# Shaping a minibinder against a bacterial monooxygenase

The target is a bacterial protein annotated as an antibiotic biosynthesis monooxygenase. The site is a helical surface where nonpolar side chains lie among charged ones.

Target sequence: MSQIAIIVEFQLEPGKQAQFEKLIRAHAERSLKEEKGCLRFEVLQAIDSDGSLIADCIWLTELYESAEAVKEHEDSPRMPILGEAIGSLVANKRLIKAAII

Starting minibinder, 86 residues: MSYYEQMKDVVRELIKVSSGDDDKIERLGLKFFAILGKDKNDEHFYEIMEEFRPELDPIIAFIMYEMFGDFKSGDLNKKLEEYKAQ

The predicted pose of the binder on its target:
Amino acid sequence: MSQIAIIVEFQLEPGKQAQFEKLIRAHAERSLKEEKGCLRFEVLQAIDSDGSLIADCIWLTELYESAEAVKEHEDSPRMPILGEAIGSLVANKRLIKAAII
Amino acid sequence: MSYYEQMKDVVRELIKVSSGDDDKIERLGLKFFAILGKDKNDEHFYEIMEEFRPELDPIIAFIMYEMFGDFKSGDLNKKLEEYKAQ
């Protein structure tokens, strides 16, 4: 079974990054603590080629031991709760799912 | 009044709280989980939260779910004991 990476790019509404970070960091920590199949969950500040911060742009990188572990994560009762809490903070979201080869 | 109805009353109070009032949210959350600890039926958390979700600020709902995680893991125990001692 292949490990699965998930990469999410969030474009945030102006001025919402501090609140978004608080919520998404808590979500990341809970996922790592409680989901055996969640191997890595990093919250990243987007930066440009000079290393300067790109405001209102946050990335997630996640690694799961299998597609079943991803399904367990996606099916958690916490996921719709998170979605509603961050909904007004997020202007756009792009999600990439990829198998480790 | 049953533990179930007492917990619903706490959530009715949470509906009135600003999502920025961290101290009030925590105090009401501790009140809720002190009652849930006596009730000993974790399904009641899910039932009550689902019932009130359309009315509850989504950020407050998120915080309640985080506290529920800490309640189940035992990480909330110290704060619960401090709450009960008052």
């Amino acid at each position: 079974m292949s490990q699965i990476a998930i990469i999410v790019e969030f474009q945030l509404e102006p001025g919402k990054q501090a609140q978004f970070e608080k919520l998404i960091r808590a979500h990341a920590e809970r996922s790592l603590k409680e989901e055996k199949g969640c191997l890595r969950f990093e919250v990243l500040q987007a930066i440009d080629s000079d290393g300067s911060l790109i405001a209102d742009c946050i990335w997630l990188t996640e690694l799961y031991e299998s597609a079943e572990a991803v399904k367990e994560h996606e099916d958690s009762p916490r996921m719709p709760i998170l979605g509603e809490a961050i909904g007004s903070l997020v202007a756009n979201k792009r999600l990439i799912k990829a198998a480790i080869i | 009044m049953s533990y179930y109805e007492q917990m619903k009353d706490v959530v009715r109070e949470l509906i009135k709280v600003s999502s920025g009032d961290d101290d009030k949210i925590e105090r009401l959350g501790l009140k809720f989980f002190a009652i849930l600890g006596k009730d000993k039926n974790d399904e009641h958390f899910y039932e009550i939260m689902e019932e009130f979700r359309p009315e509850l600020d989504p950020i407050i709902a998120f915080i309640m779910y985080e506290m529920f995680g800490d309640f189940k893991s035992g990480d909330l125990n110290k704060k619960l004991e401090e709450y009960k001692a008052q």

The binder initially presents its fourth helix to the site. Its I59, F62 and Y65 cover a nonpolar patch made of target L23, A26, I81, L82 and A85, while its P58 rests on target E84. Salt bridges surround this patch: binder D22 to target K22, binder E66 and D70 to target R30, binder D75 to target K33, and binder R53 to target E84.

Every structure and binding effect here comes from a model's assessment of the interface, not from experiment. All mutations are in the binder, and each trial is compared with the parent, the best design up to that point.

## Trial 1

What does D22->P/A61->L/D70->E/D75->E do across helices 2, 4 and 5?

Result: Predicted binding is weaker. Proline cannot keep the salt bridge to target K22, and E70 only grazes target R30. Binder I59 also loses target Q19 and L23. The gains, L61 against target I81 and E75 bridging target R30 as well as K33, apparently do not compensate. The parent stays.

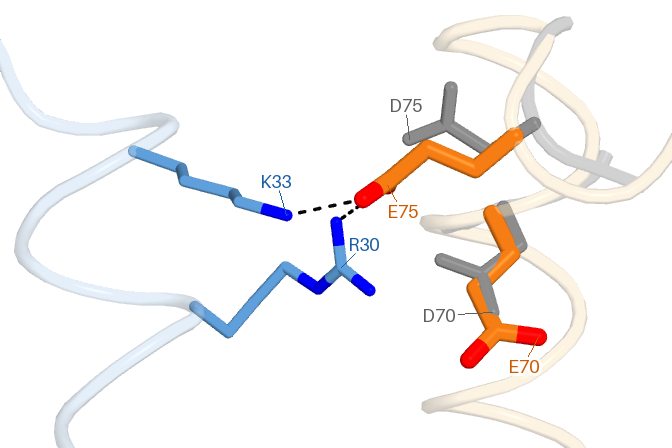
D75->E and D70->E near target R30 and K33, with old side chains gray, new ones orange and target residues blue. The close-ups each come from a single predicted structure, whose polar contacts are dashed; a bond that most other predictions lack is treated as absent in the text.

## Trial 2

How does R53->Q/F62->Y/E66->L fare in helices 3 and 4?

Result: It is strongly disfavored by the calculation. Y62 hydrogen-bonds to target H27 but leaves target L23, A26 and A85, perhaps because its hydroxyl needs a polar partner. Q53 and L66 are uncharged and give up the salt bridges to target E84 and R30. Any of these losses could contribute.

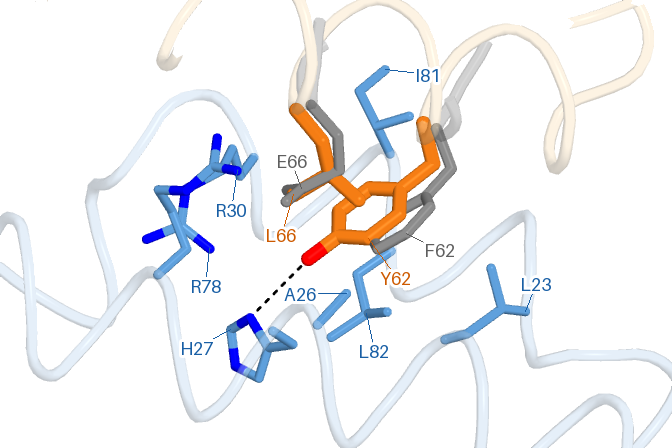
F62->Y and E66->L with target L23, A26, H27, R30, I81 and L82.

## Trial 3

What follows from D22->Y/F62->L/E66->Q?

Result: Computed binding drops sharply. The model finds no reliable placement for the binder, so new contacts cannot be read. Chemically, the mutations remove acids that face target K22 and R30 and shrink the side chain covering the nonpolar patch.

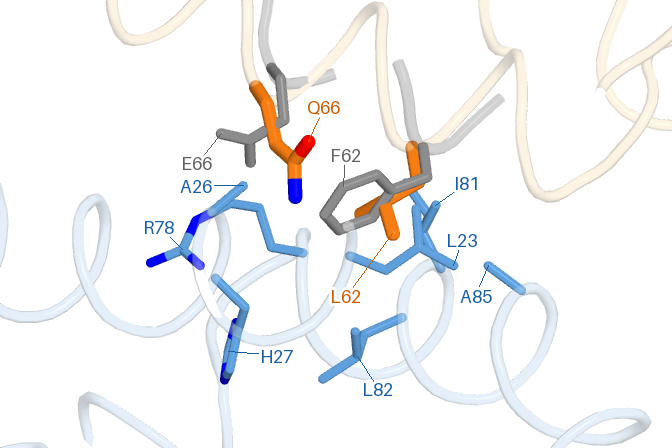
F62->L and E66->Q with target L23, A26, I81, L82 and A85.

## Trial 4

What happens when helix 4 takes F62->M/E66->D/G69->H?

Result: The set is predicted to destabilize the complex greatly. The docking is again uncertain. Flexible methionine may fill the patch less well than a flat ring, but the shorter acid and the added histidine near target R30 are also candidates.

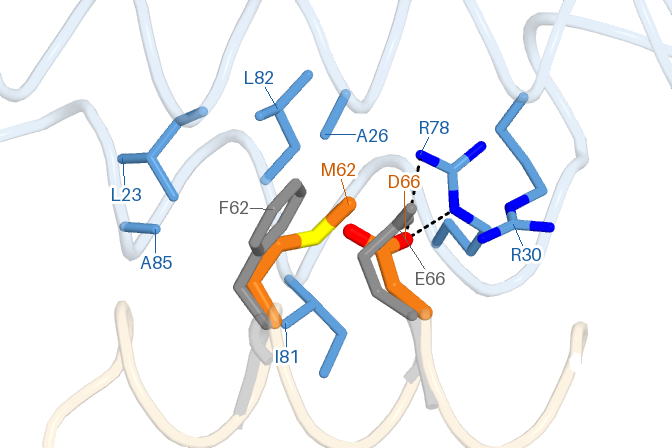
F62->M and E66->D with target L23, A26, R30, I81 and L82.

## Trial 5

Where does Y46->W/P58->G/E66->L lead?

Result: Predicted binding is much weaker, with no trustworthy arrangement of the chains. Binder Y46 has no lasting target contact in the parent. Glycine removes the proline ring that meets target E84 and may loosen the helix, while leucine cannot pair with the charge on target R30.

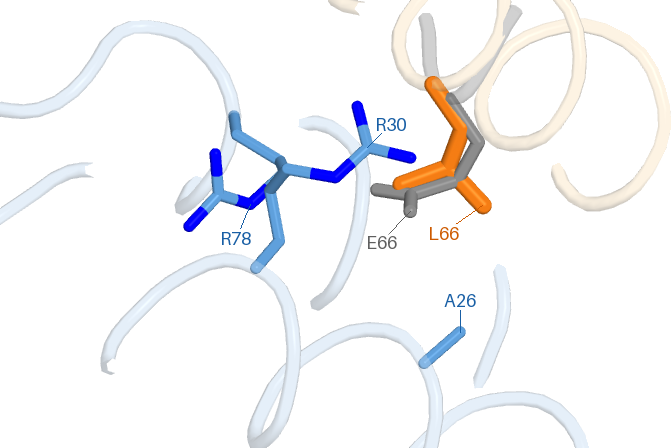
E66->L with target A26, R30 and R78.

## Trial 6

How does the calculation treat E66->D/G69->S/D70->E, all in helix 4?

Result: The combination is disfavored. Both acids still bridge to target R30, and S69 adds packing there and a hydrogen bond to target E34. The contacts do not explain the decline, though acid length may matter as well as charge. The starting design remains the parent.

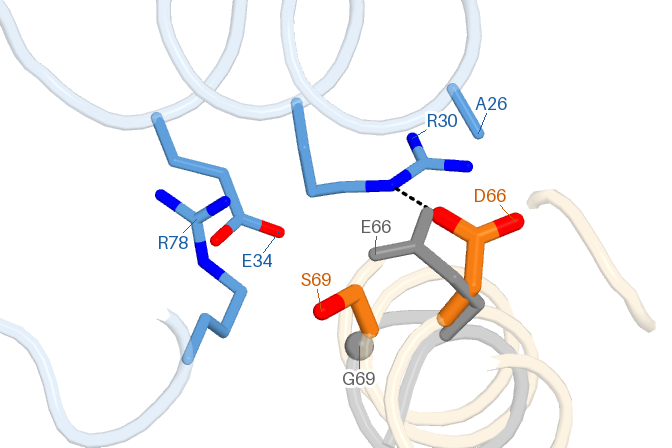
E66->D and G69->S with target A26, R30, E34 and R78.

## Trial 7

What comes of S19->N/G20->Q/F33->L, in a loop and helix 2?

Result: Computed binding goes up. Binder S19 has no steady partner, whereas N19 hydrogen-bonds to target Q19, including through backbone. Amides suit each other because each can donate and accept. Binder Q20 brushes the same glutamine, L33 stays off the target, and binder S73 gains a hydrogen bond to target K33. The new bonds plausibly help, though no mutation is isolated. All three are carried forward.

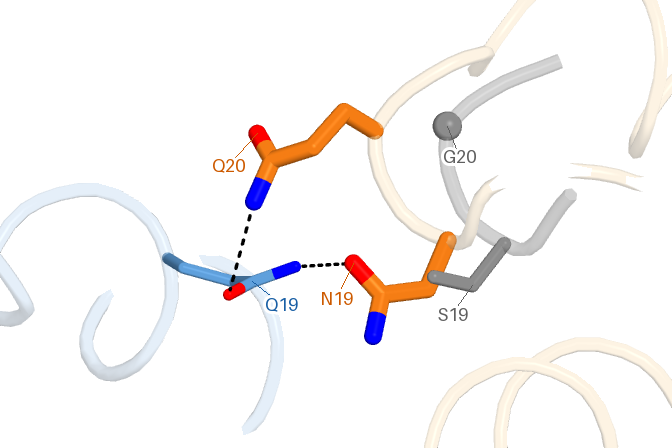
S19->N and G20->Q beside target Q19.

## Trial 8

What is the effect of R53->L/P58->Y/D75->W on the new parent?

Result: Predicted binding is far weaker. No dependable complex emerges. The mutations remove charged partners for target E84 and K33 and put a bulky ring where compact proline sits, which may crowd the interface.

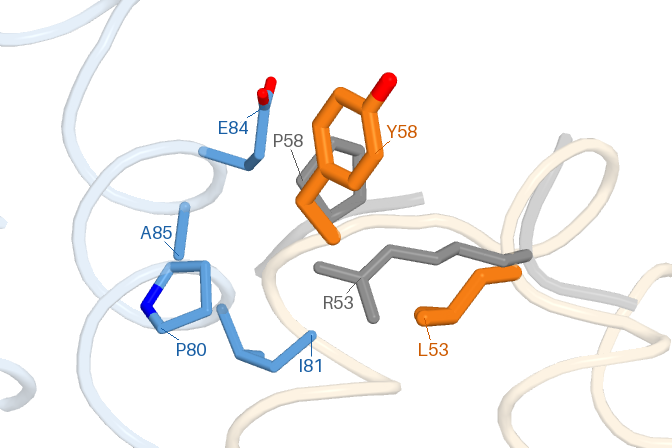
P58->Y and R53->L with target P80, I81, E84 and A85.

## Trial 9

How does P58->Y/F62->H/E66->D/D75->A compare?

Result: The calculation heavily disfavors it and cannot settle the binder's position. Histidine is a smaller, more polar ring than phenylalanine, probably a poor match for target L23, I81 and L82. Alanine also cannot bridge to target K33, and the four effects cannot be separated.

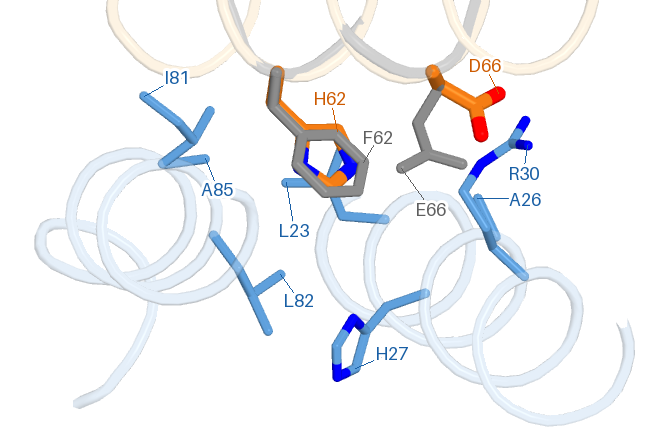
F62->H and E66->D laid onto the parent's pose, with target L23, A26, H27, R30, I81 and L82.

## Trial 10

What about Q20->D/E47->K, in the loop and helix 3?

Result: The pair is predicted to stabilize the complex. Binder position 20 only skims target Q19 before and after, and position 47 has no steady target contact, so the contacts offer no explanation. Both mutations enter the parent.

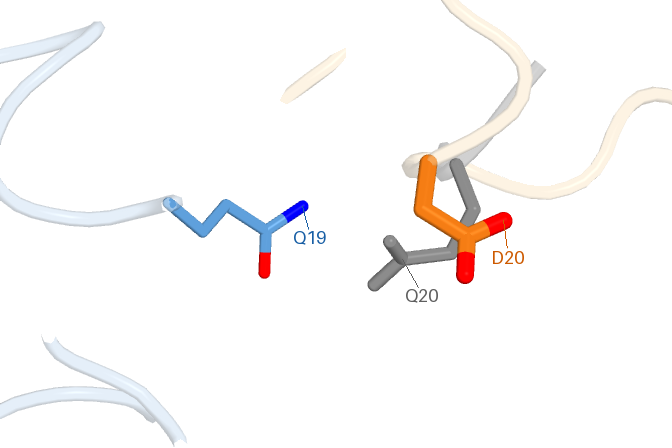
Q20->D beside target Q19.

## Trial 11

What does Y4->F/D20->Q/D23->E/I35->L do to this parent?

Result: Computed binding is essentially unchanged. Binder positions 4, 23 and 35 take conservative replacements and stay clear of the target, while Q20 touches target Q19 as lightly as D20 does. The parent is kept.

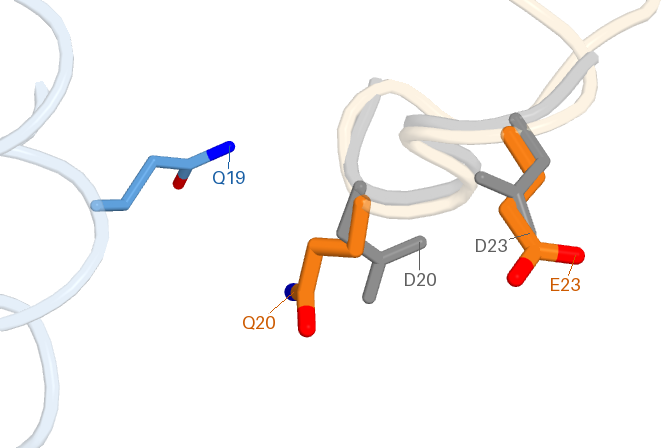
D20->Q and D23->E with target Q19.

## Trial 12

How does helix 4 respond to P58->D/I59->E/E66->L?

Result: Computed binding falls steeply. D58 puts negative charge next to target E84. E59 finds polar partners in target Q19 and K22 but abandons target A85 and L89. L66 loses the salt bridge to target R30, and binder N19 loses its hydrogen bonds. Repulsion and lost contacts probably outweigh the new pairings.

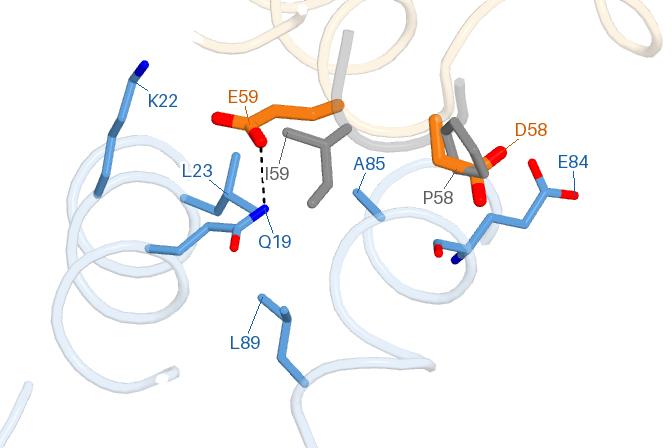
I59->E and P58->D with target Q19, K22, L23, E84, A85 and L89.

## Trial 13

What results from I63->D/S73->Y/D75->W in helices 4 and 5?

Result: A large destabilization is predicted. Y73 leans on target E34, but W75 has no steady contact to replace the salt bridge with target K33. D63, like the isoleucine before it, stays off the target and might disturb the binder's own packing. Binder N19 also lets go of target Q19.

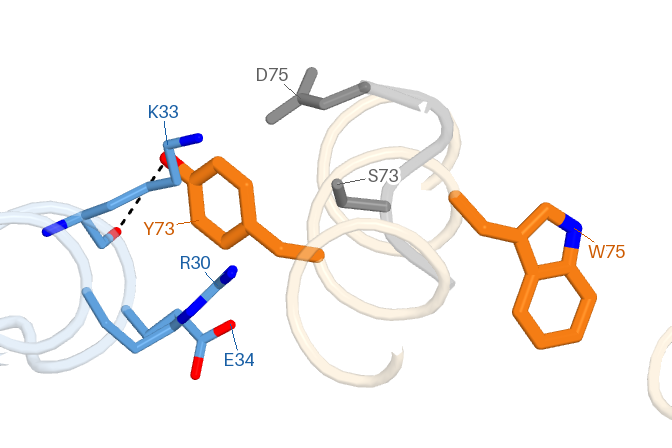
S73->Y and D75->W with target R30, K33 and E34.

## Trial 14

Which way does D22->M/D70->E move the prediction?

Result: Binding is predicted to be much weaker. M22 lies against target K22 but cannot pair with its charge. E70 loses steady contact with target R30, and binder E66 slips off target A26. The loss of salt bridges on both flanks is a likely cause.

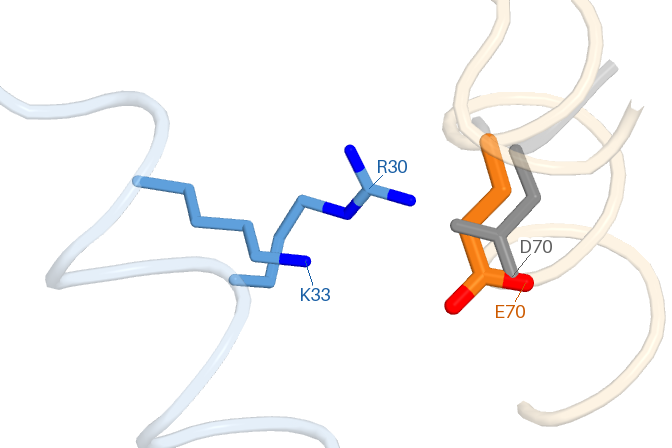
D70->E with target R30 and K33.

## Trial 15

How does V10->I/I59->V/G69->E/N77->D turn out?

Result: Computed binding goes down. The shorter V59 keeps target L23 but no longer reaches target Q19, A85 or L89. E69 packs against target R30 yet sits near the like charge of target E34. Both may cost something, while binder positions 10 and 77 stay off the interface. The parent stands.

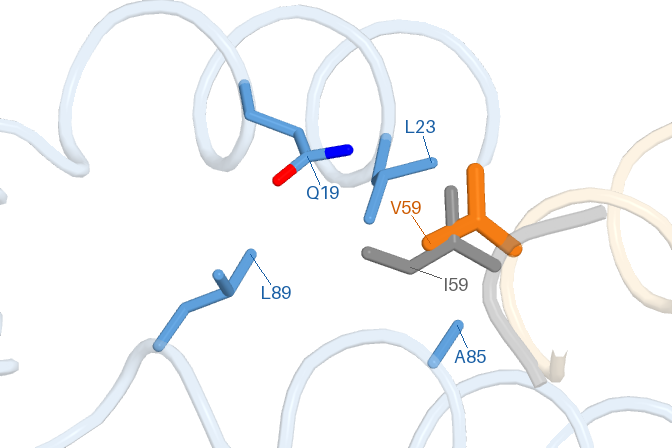
I59->V with target Q19, L23, A85 and L89.

## Trial 16

What does S18->D/D20->Q/A34->L/P54->D bring to the loop and helices 2 and 3?

Result: It is favored by the calculation. Binder positions 18, 34 and 54 have no steady target contact, Q20 still just grazes target Q19, and binder R53 even loses its salt bridge to target E84. An effect on the binder's own shape is possible, but the contacts leave the gain unexplained. All four mutations are kept.

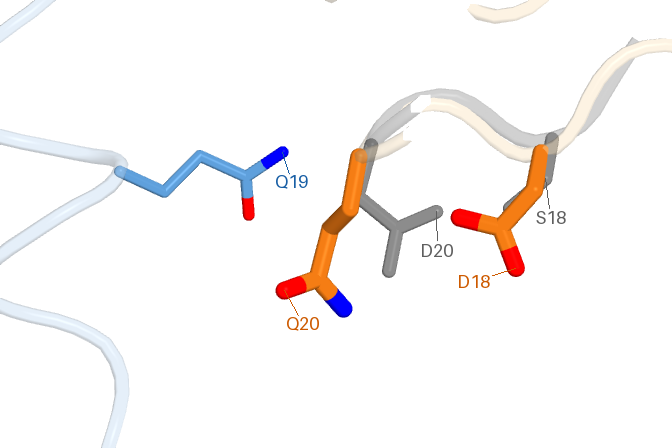
D20->Q and S18->D with target Q19.

## The resulting design

The trial 16 design is the best overall, with a confidently modelled interface and far stronger predicted binding than the start. Its net changes are S18->D/S19->N/G20->Q/F33->L/A34->L/E47->K/P54->D.

Final sequence: MSYYEQMKDVVRELIKVDNQDDDKIERLGLKFLLILGKDKNDEHFYKIMEEFRDELDPIIAFIMYEMFGDFKSGDLNKKLEEYKAQ

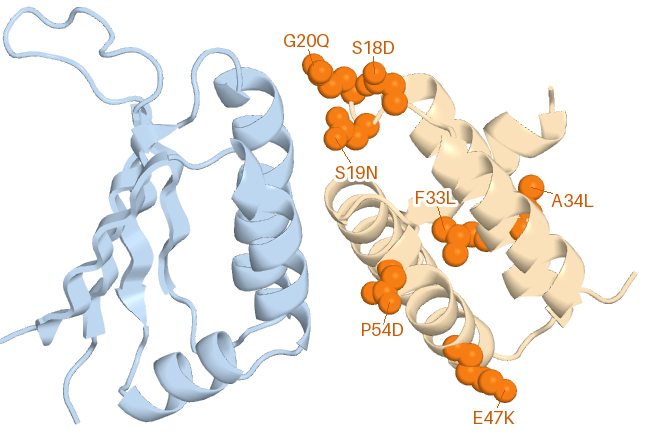
The whole final complex, target pale blue and binder pale orange, with side chains that differ from the start as orange spheres.

## What this target wants

The predictions favor a nonpolar center on binder helix 4: phenylalanine at 62 over target L23, A26, I81, L82 and A85, isoleucine at 59 reaching target L23, A85 and L89, tyrosine at 65 on target I81, and proline at 58 against target E84.

Around it, they favor acids facing the target's bases: binder D22 for target K22, E66 and D70 for target R30, and D75 for target K33. Binder N19 and S73 add hydrogen bonds to target Q19 and K33, while the bridge from binder R53 appears dispensable.

They disfavor designs that shrink the central side chains or make them polar, neutralize or resize those acids, or place negative charge beside target E34 or E84. Because the mutations always come in groups, these preferences are inferences. Every predicted gain comes from changing the loop and positions off the interface while leaving helix 4 intact.